Mutating a minibinder against an archaeal tRNA-intron lyase

The surface covered by the binder was a patch of strands and adjoining loops on the tRNA-intron lyase of a Thermoplasmata archaeon, with aliphatic, aromatic and charged side chains close together. All structures and binding outcomes here were predictions, with no affinity measurements behind them.

Target sequence: MTYYNLTLEKNLKGKIKEHTYPKTKGILLKNRVIIFDKKTAKLLAEKEFFGKNFGEGLQLSLVEAIHLLEKNIITIQNINNKKLSKKETKKYAETLQPDIKQRLTVFNDLKKHGLIVKTGFKFGTHFRAYTDHPNKTHAGYLIHVVKKGHTSIFAEISRAVRLAHSVNKEIMFARVDENKIDYIKFGRLRP

Starting binder, 84 residues: SDEEIVEGLFEIADQMDDSFSDILPYVFALLAAYREVKHKKIKRAIRQKILQFMKLLEENLEDMDEAEKEAFRELYRKVQEEFQ

Predicted complex (target, then binder):
């Protein structure tokens, strides 16, 4: 079993450097990466809130998989067992999601700030972010990633705010300029 | 191909909610995919997911309406035939 040290409690002053056992393999299946190892799948899902179950394994979005790959927590192979480098994986992901670099930048930043991040696809936005466990019903954020220079009309923003309200969440646009992110919240203001 | 089959399953799952009217057809789709997929680990994962849903459905049988119960009984029969 591969032990990884992304853990939940961190910190501490005398910080340490991470040492790991061999990492687990993920299998790339078009727009998802599957972790078949039961113990790793459970750890990533329950302690770190990655992915969705797939049998006893875990399916990861491309953003999630690349995040874990960059942290050396997983390796990635195609269905024919050919190992893919970080560069090859990112290049492939760009063919499917041209904005994958911007999405990854935002995903990494949200995770760095300790948020639970789900890849959002049901509501037409990119991420759902929570400060507490998602099953505890809280209002969270719908996050829509855009590039510098993106232009939104008021109708687009209004639809996004109504969508977020309908699911008891707030909408943020994360505007990415290289590695800088501007988070722009749209919503109801109290008087 | 196995990738196309699995991609189709992911697309269905992304659009459904937790209602019996969404879950029951999805498990039929999983069973059909199980029969066609050749990659051993993928096939095993599909089987595991079918069994997880069958347990969930069986535990909640009393909350189903009559049409849903009928679909579940047919599904149960097919799963028993396949997995024995």

From the binder's first helix, F10 lay against target R32, I34, F54 and Q59, while D14 formed salt bridges to target R32 and K52. The third helix ran across target L29, F36 and N53 through E56. Each step mutated the incumbent, meaning the best design so far. Mutations always refer to the binder.

Step 1 introduced D17E, K41R and A45Y, which made the predicted interaction far weaker than the incumbent's. Binder K41 had touched target F36, A45 had sat against target F36 and F54, and D17 had only grazed the target. Tyrosine may have crowded those rings, but the variant had no reliable pose to confirm this.

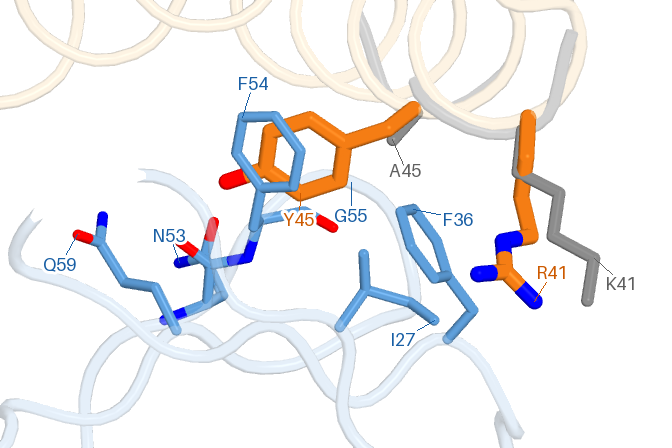
A45Y and K41R, laid onto the earlier pose near target F36 and F54, with old side chains gray, new ones orange and target residues blue. These views use one predicted model apiece and draw its polar contacts as dashes; the text follows the consensus of the predictions, so the two can differ.

Under step 2's F10D, K41R and Q48K, predicted binding was far worse, and the binder could not be placed with confidence. Aspartate removed a ring from a partly hydrophobic site, and lysine replaced a glutamine that had hydrogen-bonded to target E56. Either could have contributed.

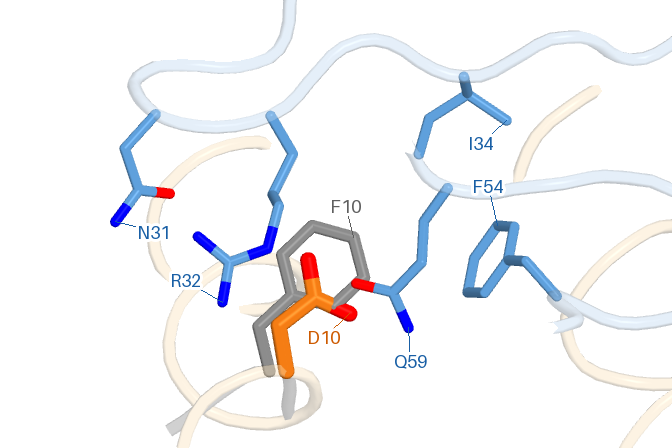
F10D, laid onto the earlier pose beside target R32, I34, F54 and Q59.

The step 3 variant, with F10L, K41Q and I42K, was expected to bind far less tightly than the incumbent. No dependable pose emerged. Leucine kept position 10 hydrophobic but lacked the ring's flat face, while lysine put a charge where binder I42 had met target L29.

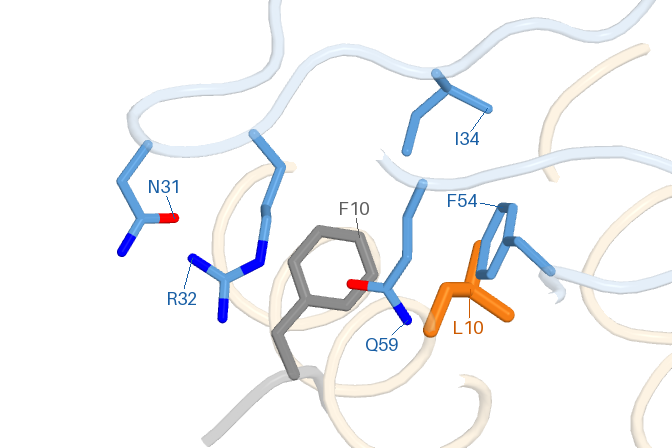
F10L, laid onto the earlier pose near target R32, I34 and F54.

In step 4, D2E, D14F and I42V were predicted to be highly detrimental to binding, again leaving the pose uncertain. The outer two mutations were conservative, whereas phenylalanine could not replace binder D14's salt bridges to target R32 and K52, making it the likeliest cause.

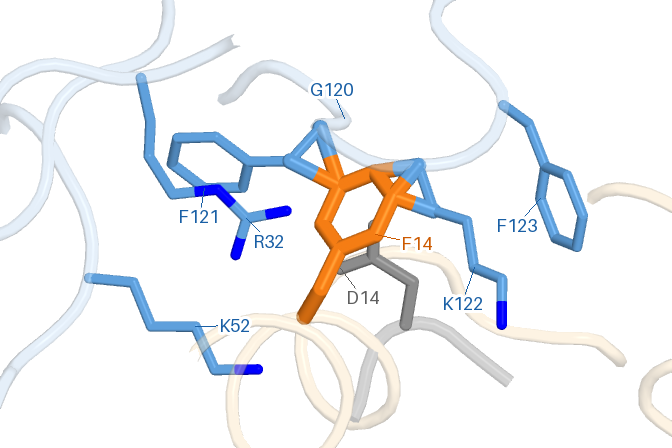
D14F among target R32, K52 and F121.

Step 5 brought A13S, K49H and F53L, and made the predicted interaction far stronger. Binder K49 had hydrogen-bonded to target N53; histidine instead rested against target N53, F54 and G55 and hydrogen-bonded to the G55 backbone. A compact polar ring plausibly suited the main chain left exposed by that glycine. Binder S13 gained a backbone hydrogen bond to target K52, while position 53 made no lasting contact before or after. Elsewhere, binder E3, Q15 and I42 picked up target L29, F121 and F36, respectively. The credit could not be divided, and all three mutations entered the incumbent.

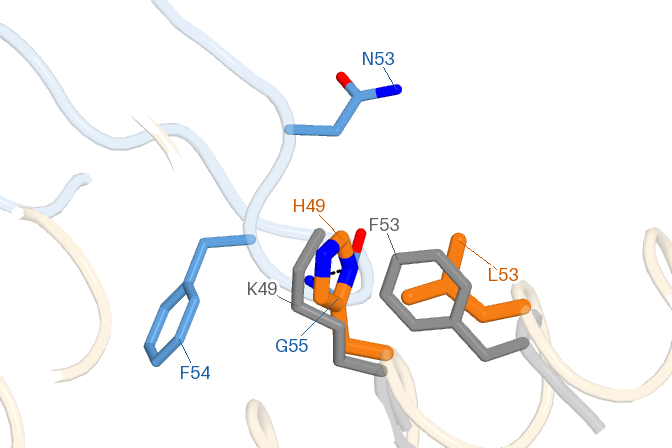
K49H and F53L, with target N53, F54 and G55.

With E3H, F10V and K41R in step 6, predicted binding was far worse and no convincing pose was found. Binder E3 had touched target L29 and I79, and valine was probably too short to cover what F10 had covered. K41R had now appeared in three poor variants, though never alone.

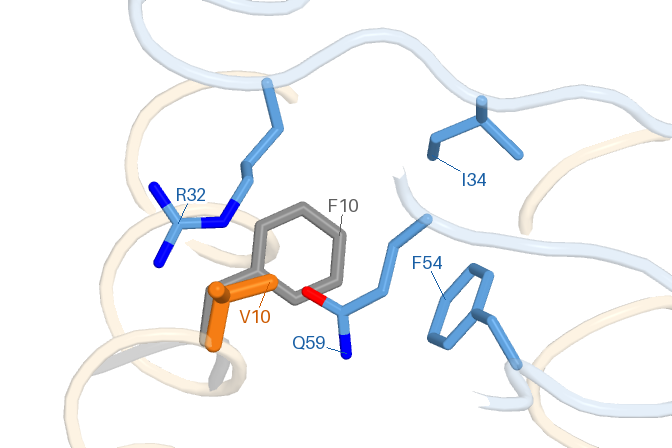
F10V, laid onto the earlier pose by target R32, I34, F54 and Q59.

Step 7's variant, carrying E7A, A45L and Q48E, was expected to bind more tightly than the incumbent. Binder L45 kept alanine's contacts with target F36 and F54 and reached G57, suggesting a fuller hydrophobic fit. This may have outweighed some apparent costs. Binder A7 still touched target K30 but gave up the salt bridge, and binder E48 kept a hydrogen bond only to the backbone of target E56 while bringing like charges together. Binder D14 and Q15 also lost target F121. All three mutations were carried forward.

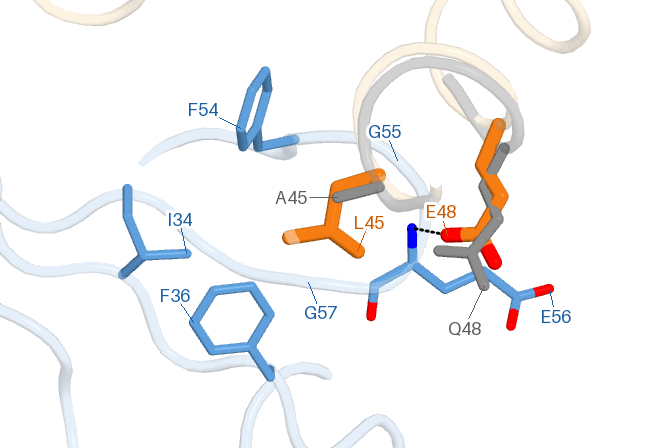
A45L and Q48E, with target F36, F54, G55, E56 and G57.

Applied in step 8, E4R, A7E and F10H were predicted to be strongly detrimental to binding. The binder adopted a different pose, in which none of these positions held a persistent contact. Glutamate at position 7 had been compatible with the original pose, so suspicion fell on the more polar ring at 10, or on arginine at 4 near target K30.

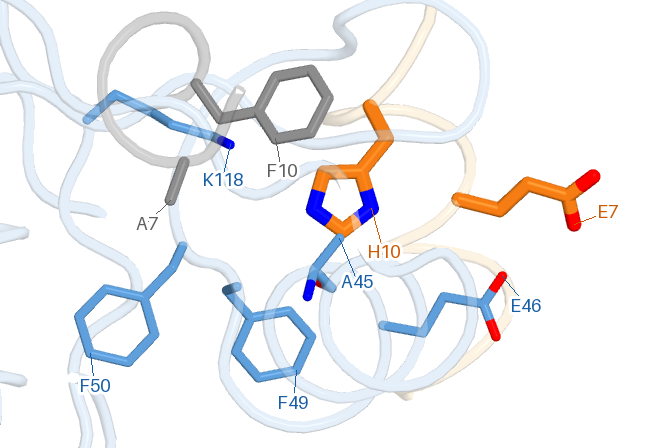
F10H and A7E, with the old binder laid onto the new pose near target A45, E46, F49, F50 and K118.

Step 9 combined D17V, H39I and L45Y, making the predicted interaction far weaker, with no trustworthy pose. Binder H39 had touched target I79, and D17 had only brushed target K122. As in step 1, a rigid tyrosine at 45 may have fitted poorly against target F36 and F54.

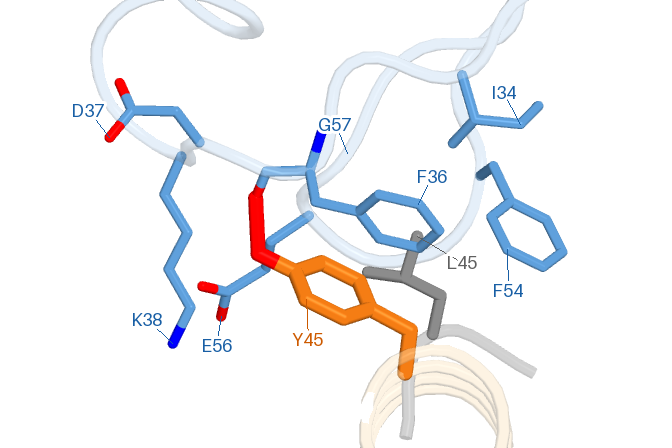
L45Y near target F36, F54, E56 and G57.

Under F10Q, M16W and L45H in step 10, predicted binding was far worse and the placement unresolved. Binder M16 had been marginal to the interface, but the other mutations made both hydrophobic neighbors of target F54 polar at once.

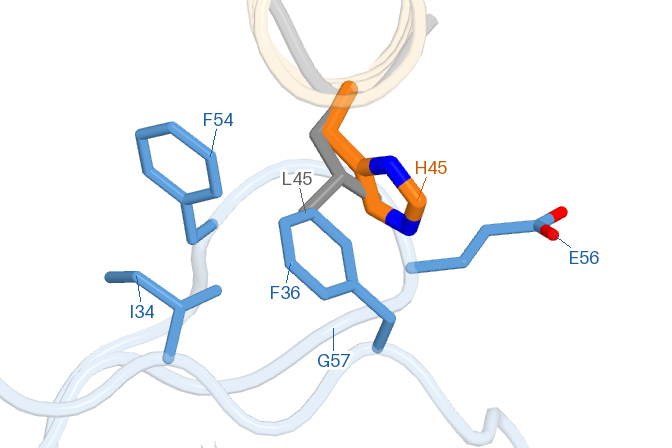
L45H beside target I34, F36 and F54.

The F10Q, D14E and D17G variant of step 11 was expected to bind less tightly than the incumbent. Binder Q10 still touched target R32 and Q59, hydrogen-bonding to the latter, but lost I34 and F54. Binder E14 kept the salt bridge to target R32 but not K52, and position 17 remained peripheral. Binder S13 gained a hydrogen bond to target K52, while A7 left target K30. The new hydrogen bonds apparently did not repay the lost packing and charge pairing.

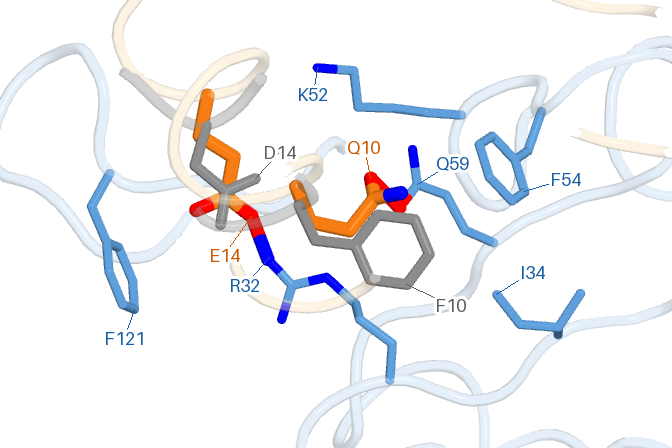
F10Q and D14E, with target R32, I34, K52, F54 and Q59.

In step 12, E3D, F10L and L45P were predicted to be very damaging to binding, and gave no secure pose. Proline probably disturbed the binder's third helix, while the other mutations shortened side chains that had reached target L29 and I34, respectively.

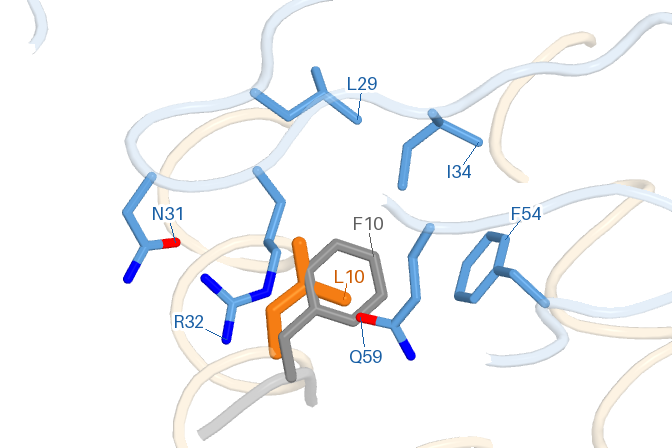
F10L near target L29, R32, I34 and F54.

Step 13 made L45Y, E48D and Q52R, which left the predicted interaction far weaker. Tyrosine did find a place, touching target F36, F54 and E56 and hydrogen-bonding to the F36 backbone, but it lost G57. Binder D48 lost its hold on target G55 and E56 while keeping the unfavorable charge pairing, and R52 lost glutamine's hydrogen bond to the target G55 backbone. Binder V6 left target L29, although D14 regained target F121. The weakened grip on the target's backbone offered a plausible explanation.

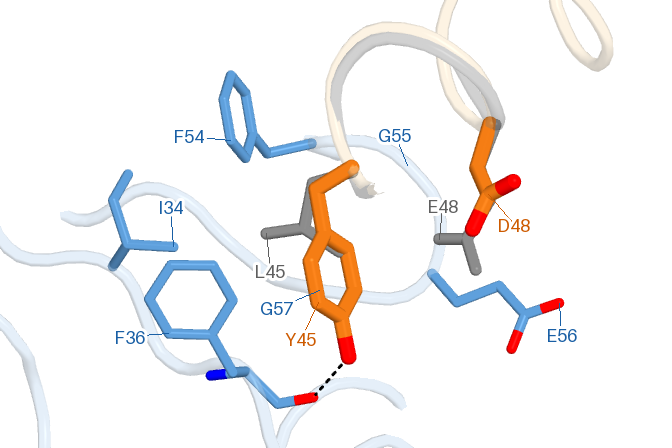
L45Y and E48D, with target F36, F54, G55, E56 and G57.

With A7M, I42M and L45Q in step 14, predicted binding was worse. Binder M7 added target L29 and R32, and M42 kept isoleucine's partners. Binder Q45 still touched target F36 and F54 and hydrogen-bonded to the backbone of E56 and G57, while binder E48 lost its hydrogen bond there. An amide perhaps suited those aromatic neighbors less well than leucine had.

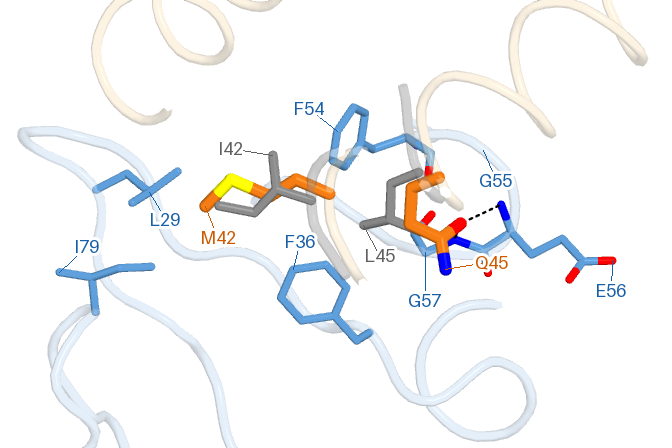
L45Q and I42M, with target L29, F36, F54, E56 and G57.

Step 15's variant, with V6M, D22S and L75A, was expected to bind more tightly than the incumbent. Valine had touched target L29, and the longer, flexible methionine reached F54 too. Binder F10 traded target F54 for L29, binder L30 picked up target F54, and binder E3 gained target K30. Positions 22 and 75 stayed out of steady contact, so methionine was the most direct explanation, although indirect effects remained possible. All three mutations were kept.

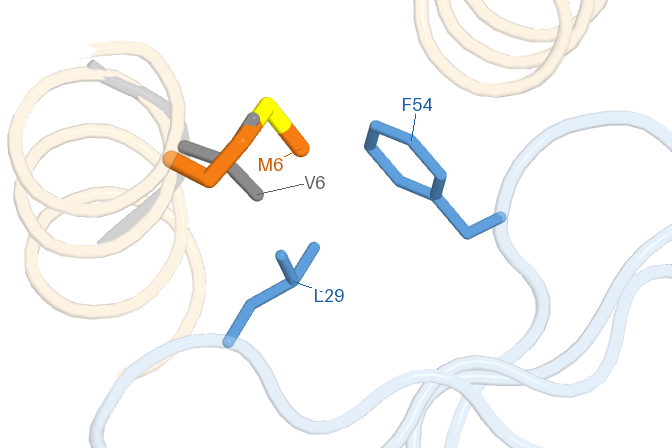
V6M beside target L29 and F54.

This was the best design overall, with a confidently modelled interface and far better predicted binding than the start. It carried V6M, E7A, A13S, D22S, A45L, Q48E, K49H, F53L and L75A.

Final binder: SDEEIMAGLFEISDQMDDSFSSILPYVFALLAAYREVKHKKIKRLIREHILQLMKLLEENLEDMDEAEKEAFREAYRKVQEEFQ

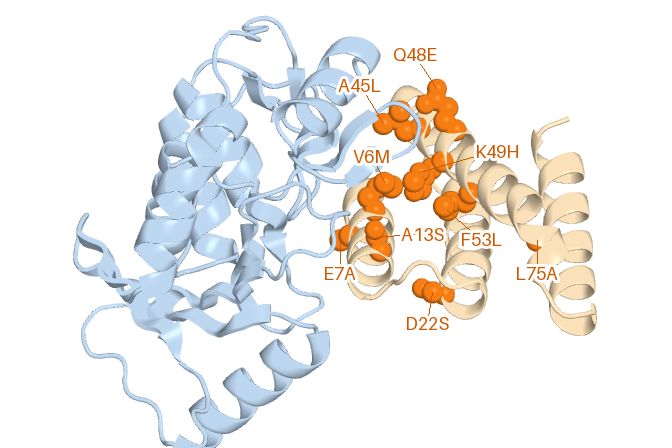
The whole final complex, target pale blue and binder pale orange, with side chains that differ from the start as orange spheres.

The predictions favored hydrophobic cover over target L29, I34, F36 and F54, supplied by binder M6, F10, I42 and L45, with L30 and I46 alongside. Around it they favored polar side chains of suitable reach: binder D14 for target R32 and K52, and binder E48, H49 and Q52 for the backbone of target G55 and E56. They argued against replacing binder F10 or D14, putting aromatic, polar or proline residues at 45, and trading hydrophobic packing for extra hydrogen bonds. Since mutations always came in groups, each of these preferences remained an inference.